# Nanobody variants against a predicted Staphylococcus ester cyclase

A helix-borne glutamate, its charge right beside a patch of leucine and phenylalanine, marks this site on the target, a predicted ester cyclase from Staphylococcus. All structures and binding effects described here come from computational prediction, not from experiments.

The target sequence, possibly a single domain: MKNRKELIKAFYKLIENEDYEELKTFCHDDFVFYPQIDTPYYGVEGLKVSEGKNFAAFPDFKMPVKEIILGNNNSAAVYLTFEGKHTGTPFNGVRPNGKHVRFSLMMLLKFKDNKIVEKIACRCQ

The starting nanobody: QLQLVESGGGLVQAGGSMRLSCAASRNADLVYMGWHRQAPGKQRELVAKIIFAVPFYADSVKGRFTISRDNTKNTVYLQMNSLKVEDTAVYYCAAGRGSKKEYYWGQGTQVTVSS

Predicted structure:
């Protein structure tokens, strides 16, 4: 892959589109998503389950990518926001209240064989 | 109805080059565009696909074929270099909007590589 930033942009656009079949093309067979340290969701199916909770709470859920920083060791950091109107299911113990939510996130991505093998979330407070 | 129109096929000598084009009949937000081929007596196989701006290739064509797209023309191209007799097939354009139900196919264009 000549442009790792383009790969990362496409990956997040596929998540927003809930296109998990095409997302498998970007993910290593050993892919794991960690929404919190020590909380693994295995494979693209695990990611689908975890992201599905976001879409259930926020039907208009989006994660705009703000910046991509490429590391030297098959890693990348992605600065993005979590955005949506809380009209669906409860989220983090909060009942839907119709308010717009917008907060920043950092994601650490690790690569193996030019595919994403780990996606690790760090929520900014 | 979205329609895909292929062009550019024909006869070429081994070692030669050929460029295939496939235009979508209307402006659509296509996530996936790609090329498949079917040789006589064989099943249809993926040749190359492009998802947004990211290309992927079958091992048999890697380094010889290049897929690209022009989103302003809703067109995907397949540049085929160093052609081999084994590349002889009907080449089909495919496109999708990121849903299994919105997958579209062209009618195919014959590529014949002679020795």
């Amino acid at each position: 892959m000549k442009n790792r930033k383009e790969l990362i942009k496409a990956f997040y656009k596929l998540i927003e589109n809930e296109d998990y079949e095409e997302l498998k093309t970007f993910c290593h067979d050993d892919f794991v998503f960690y929404p919190q340290i020590d909380t693994p969701y295995y494979g693209v199916e695990g990611l689908k389950v975890s992201e599905g909770k976001n879409f259930a709470a926020f039907p208009d859920f989006k994660m705009p990518v703000k910046e991509i920083i490429l590391g030297n060791n098959n890693s990348a950091a992605v600065y993005l926001t979590f955005e949506g109107k809380h009209t669906g299911t409860p989220f983090n113990g909060v009942r839907p209240n119709g308010k717009h939510v917008r907060f920043s996130l950092m994601m650490l991505l690790k690569f193996k064989d030019n595919k994403i093998v780990e996606k690790i979330a760090c929520r900014c407070q | 109805q979205l329609q895909l129109v292929e062009s550019g096929g024909g006869l070429v000598q081994a070692g030669g080059s050929m460029r295939l084009s496939c235009a979508a009949s209307r402006n659509a937000d296509l996530v996936y565009m790609g090329w498949h081929r079917q040789a006589p007596g064989k099943q249809r196989e993926l040749v190359a696909k492009i998802i947004f701006a990211v290309p992927f290739y079958a091992d048999s064509v890697k380094g010889r074929f290049t897929i690209s797209r022009d989103n302003t023309k809703n067109t995907v191209y397949l540049q085929m270099n160093s052609l081999k007799v084994e590349d002889t097939a009907v080449y089909y354009c495919a496109a999708g909007r990121g849903s299994k139900k919105e997958y579209y196919w062209g009618q195919g264009t014959q590529v014949t590589v002679s020795s």

Numbering runs sequentially along each chain rather than by an antibody scheme. At the start, the binder's CDR2 lays I51, F52, V54 and F56 across the target's helices, while its K49 forms a salt bridge with that glutamate, target E22. Every swap is made in the binder, on the best design so far, and judged against it.

## CDR2 and the acidic patch

With A53->V in CDR2, predicted affinity is about the same. Alanine only grazes target E6, and valine rests against it, but extra nonpolar contact with a charged residue seems to be worth little. Alanine stays.

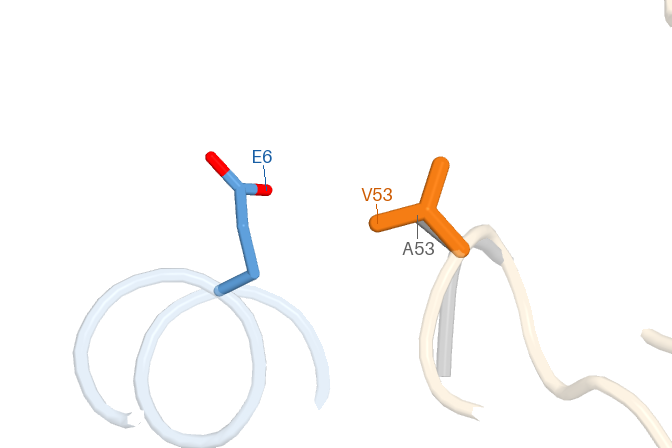
A53->V beside target E6, with the old side chain gray, the new one orange and target residues blue. Here and below, any dashes link polar atoms that lie close in one sampled model; some don't hold up in repeat predictions, and the text doesn't count them.

Making G96->K and K100->S together in CDR3 increases predicted affinity greatly. G96 has no lasting contact, whereas lysine forms salt bridges with target D19 and E22. Position 100 has no steady partner before or after, so the lysine is the likelier cause, though this design cannot separate them. Both swaps carry forward.

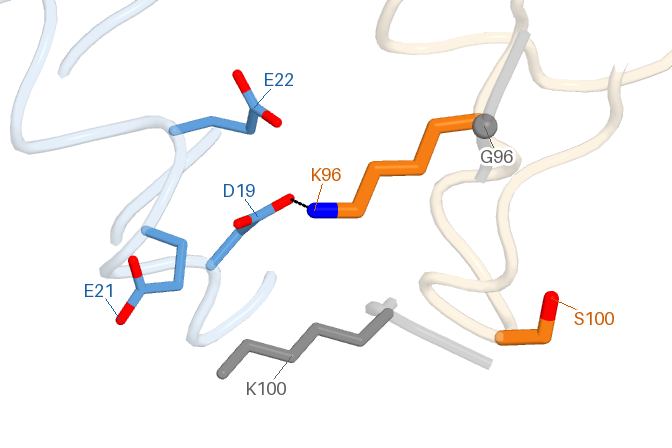
G96->K and K100->S, with target D19, E21 and E22.

A design pairing F56->M in CDR2 with K96->H comes out far behind in the prediction and is dropped. Methionine keeps phenylalanine's contacts with target T25 and F26. Histidine, shorter than lysine and mostly uncharged, only brushes target D19 and E22, and binder K49 loses its hydrogen bond to target T25. The missing salt bridges are a plausible cause, but either swap could contribute.

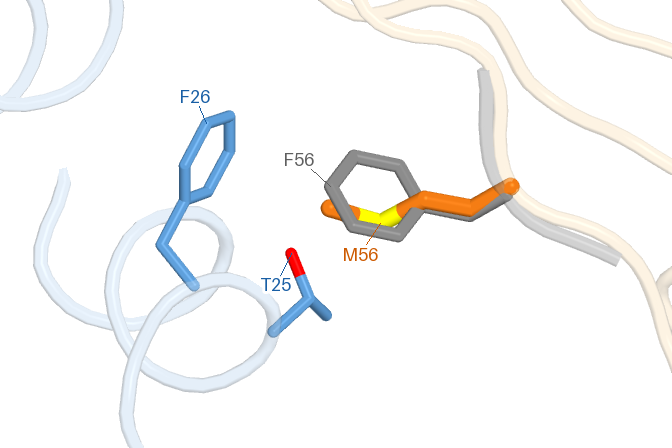
F56->M against target T25 and F26.

On its own, K96->S is expected to hurt badly. Serine makes no steady contact where lysine bridges target D19 and E22. This isolates position 96 and suggests that the acidic pair needs a positive charge with enough reach, so lysine stays.

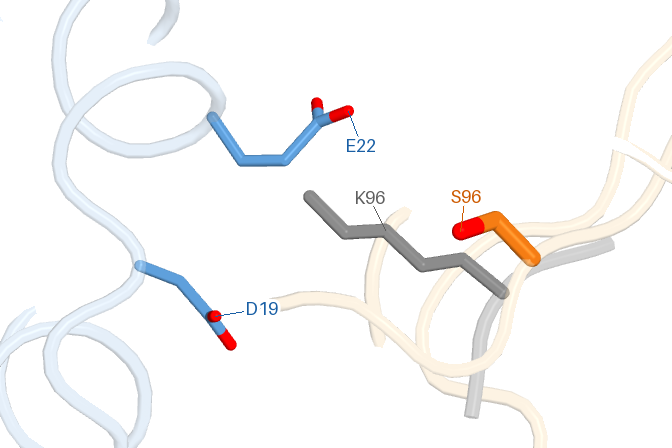
K96->S near target D19 and E22.

## The helix around target K13

The modelled interface improves with F52->L in CDR2. Leucine keeps the ring's contacts with target A10 and K13 but gives up L14. Nearby, binder D29 gains a salt bridge to target K13, binder V31 settles against the same lysine, and binder A53 meets target E6. A smaller side chain may let these neighbours sit closer to the helix. L52 is kept.

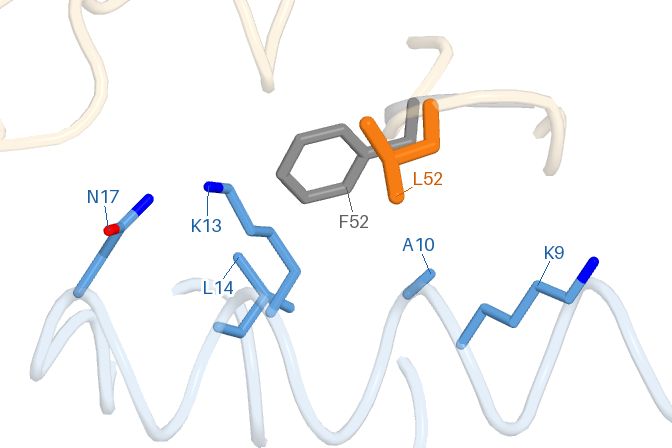
F52->L among target K9, A10, K13, L14 and N17.

V31->A in CDR1 leaves the prediction roughly level. Alanine still touches target K13, and binder S99 picks up contact with target N17. Valine's extra methyl groups appear dispensable, but with no clear gain it remains.

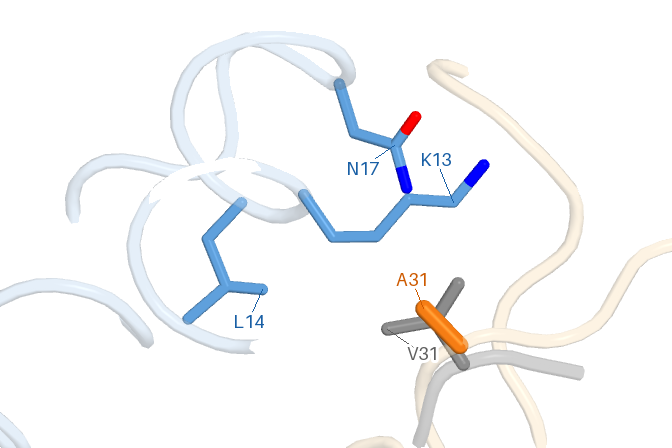
V31->A with target K13, L14 and N17.

## The CDR3 partners of target E22

Made on the design carrying L52, K96->S lowers predicted affinity. The salt bridges to target D19 and E22 disappear again, as do binder D29's bridge to target K13 and binder K101's contact with target D19. The lysine is retained, and may help position the surrounding loops as well as supplying charge.

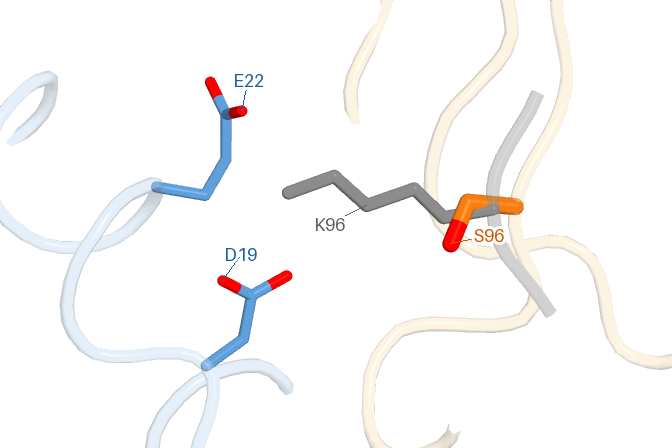
K96->S in the L52 background, with target D19 and E22.

Predicted affinity hardly moves with Y103->R in CDR3. Tyrosine's hydrogen bond to target E22 becomes a salt bridge, while binder K101 loses touch with target D19. The glutamate already pairs with binder K49 and K96, so another positive charge may add little. Tyrosine stays.

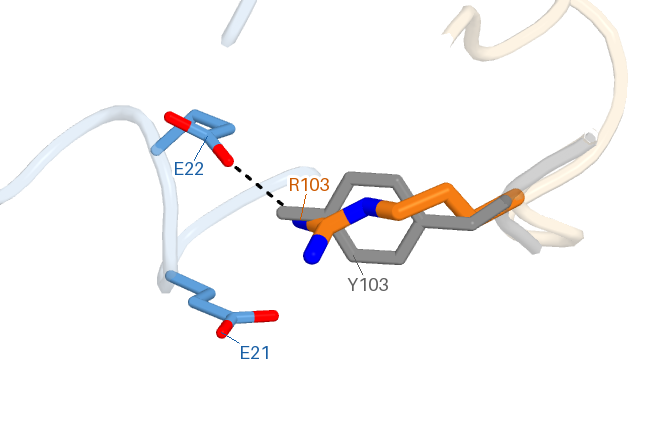
Y103->R beside target E21 and E22.

## The hydrophobic patch and its rim

With I51->L in CDR2 and G98->T in CDR3, the modelled interface deteriorates sharply. Position 51 still meets target E22 and F26 but trades L14 for T25. Threonine loses glycine's backbone hydrogen bond to target N17 and merely skims that residue and K13, while binder D29 and V31 both let go of target K13. Altered branching at 51 or a stiffer backbone at 98 could be responsible, and neither swap is kept.

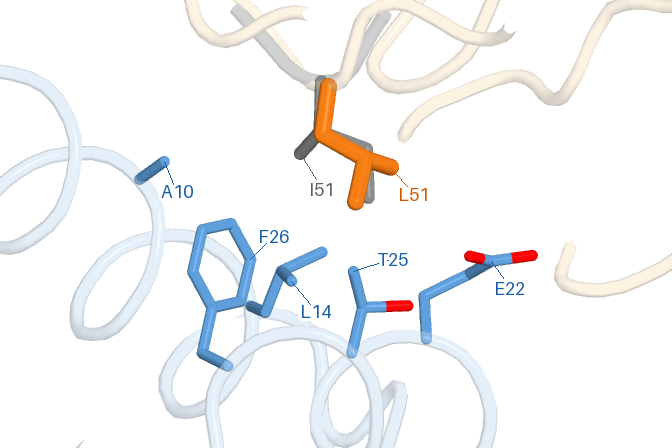
I51->L among target A10, L14, E22, T25 and F26.

L52->M comes out about even in the prediction. Methionine covers target A10 and K13 as leucine does and also reaches K9. Either of these nonaromatic, hydrophobic side chains seems to fit, and leucine remains.

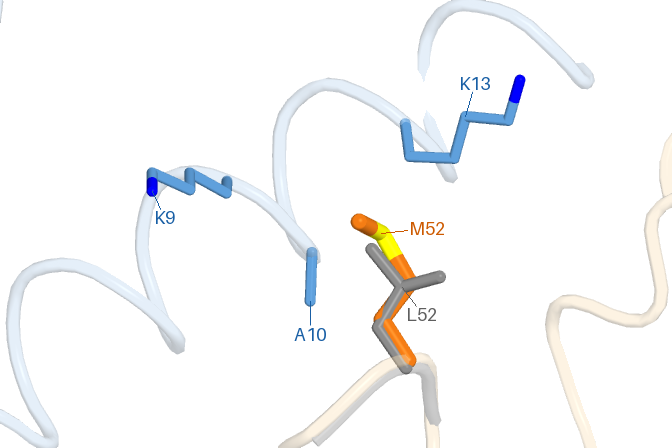
L52->M against target K9, A10 and K13.

In CDR1, Y32->L is expected to make little difference. Both residues lie against target E22, so the ring and hydroxyl look unnecessary for that contact. Binder G98 loses its backbone hydrogen bond to target N17 at no evident cost. The swap is not carried forward.

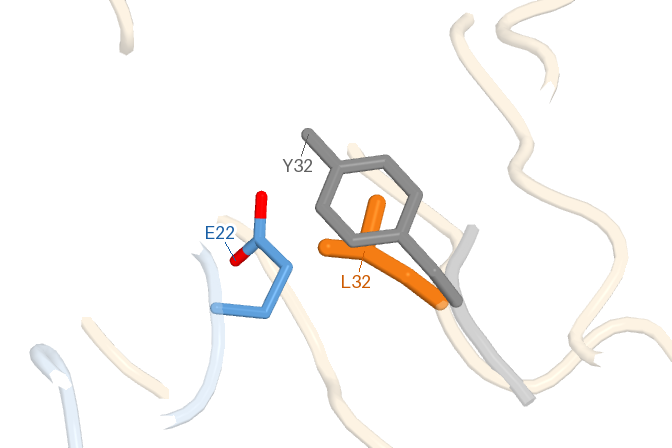
Y32->L next to target E22.

The K49->Y design, changed in CDR2, falls far behind in the prediction and is set aside. Lysine provides a salt bridge to target E22 and a hydrogen bond to target T25. The tyrosine variant cannot be placed reliably on the target, so there are no new contacts to interpret; lost charge and added bulk are only possible explanations.

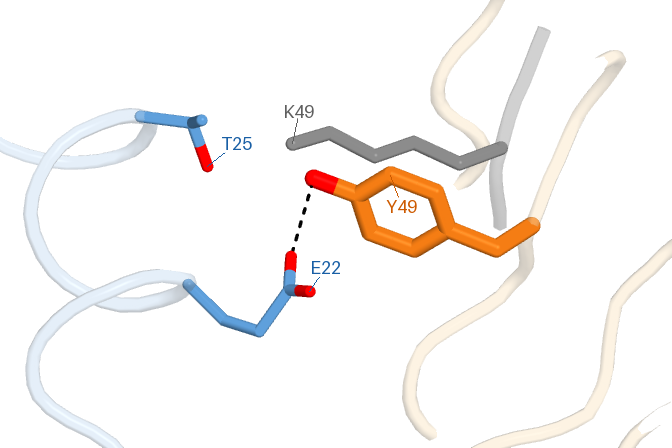
K49->Y with target E22 and T25.

## Polar contacts from target K13 to T25

Predicted affinity is higher with G98->D in CDR3. Glycine offers only a backbone hydrogen bond to target N17, whereas aspartate hydrogen-bonds to N17 and lies against target K13, forming a salt bridge. Binder S99 adds a backbone hydrogen bond to target N17, and binder D29 gives up its bridge to K13. The new aspartate apparently serves this basic, polar corner better, and it joins the best design so far.

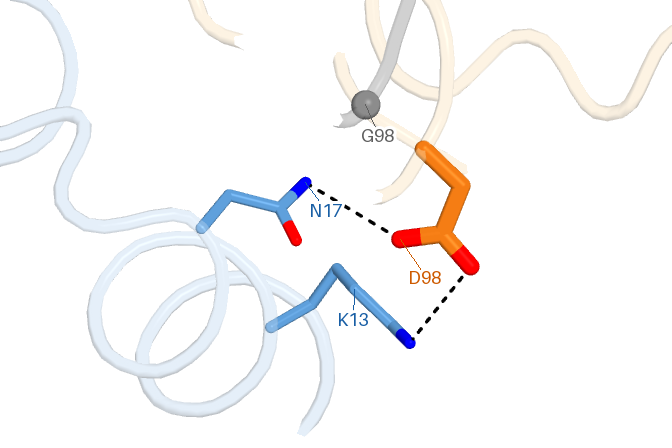
G98->D with target K13 and N17.

Combining K49->H with Y103->R decreases predicted affinity steeply. Histidine keeps the hydrogen bond to target T25 and touches E22, but without a salt bridge, although arginine forms one there. Binder F56 loses target F26, and binder K101 loses target E18 and D19. Since Y103->R alone is neutral in an earlier background, suspicion falls on the histidine. Both swaps are discarded.

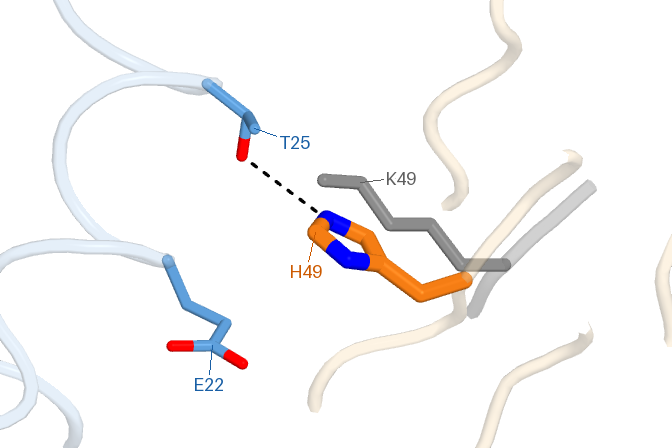
K49->H beside target E22 and T25.

K96->R gives a much lower predicted affinity. Arginine bridges to target D19 but no longer to E22, and binder K101 shifts from target D19 to E18. Charge alone seems insufficient: lysine's compact tip probably fits between the acids in a way that the broad guanidinium group does not. Lysine stays.

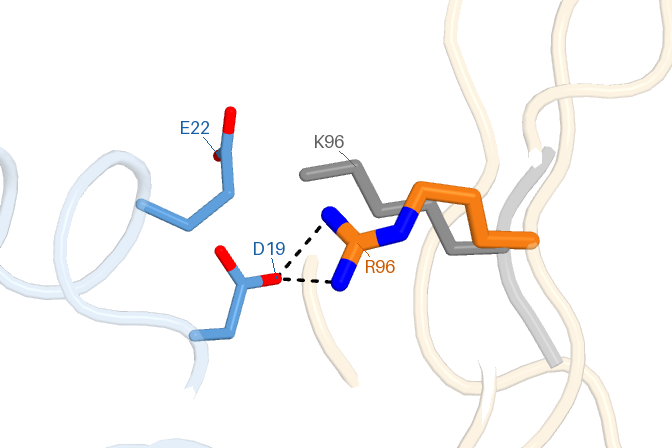
K96->R near target D19 and E22.

Together, K96->S and D98->S are expected to hurt severely, and neither is kept. S96 loses the salt bridges to target D19 and E22, while S98 loses the bridge to target K13 and holds N17 only through its backbone. Binder S99's bond to target N17 and binder K101's contact with target D19 also go. CDR3 is left without these charged anchors, though the share due to position 98 is unknown.

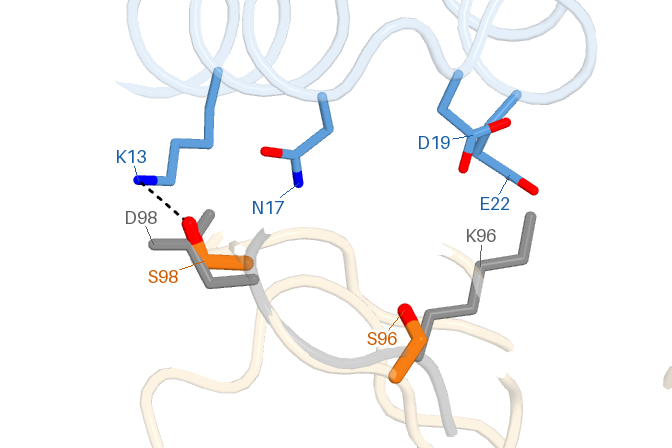
K96->S and D98->S, with target K13, N17, D19 and E22.

## What this target wants

The best design overall carries F52->L, G96->K, G98->D and K100->S, and its predicted affinity is far higher than the starting nanobody's.

Its sequence: QLQLVESGGGLVQAGGSMRLSCAASRNADLVYMGWHRQAPGKQRELVAKIILAVPFYADSVKGRFTISRDNTKNTVYLQMNSLKVEDTAVYYCAAKRDSSKEYYWGQGTQVTVSS

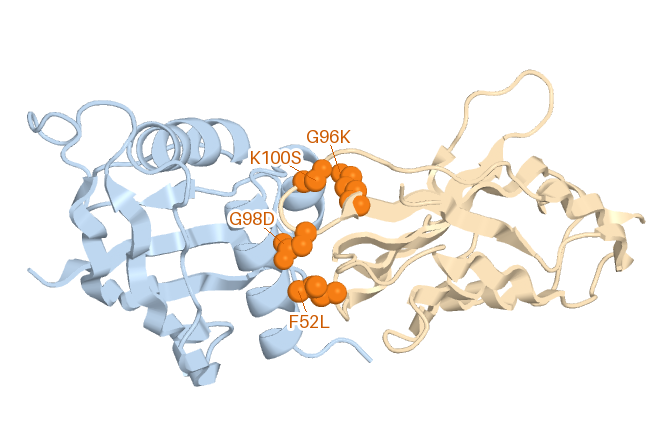
The whole final complex, with the target pale blue, the binder pale orange and side chains that differ from the start as orange spheres.

The predictions favor lysine at binder positions 49 and 96, the first engaging target E22 and T25, the second spanning target D19 and E22. They also favor aspartate at binder 98, facing target K13 and N17. Alongside these charges, binder I51, V54 and F56 cover the patch around target L14 and F26, although no single swap tests them. At binder 52, leucine or methionine is preferred to phenylalanine.

Binder positions 31, 32, 53 and 103 tolerate the single swaps tried, without predicted gain. The changes to avoid are I51->L combined with G98->T and, above all, replacing either key lysine, even with arginine at 96. The modelled interface appears to depend on where each charge sits as much as on its sign.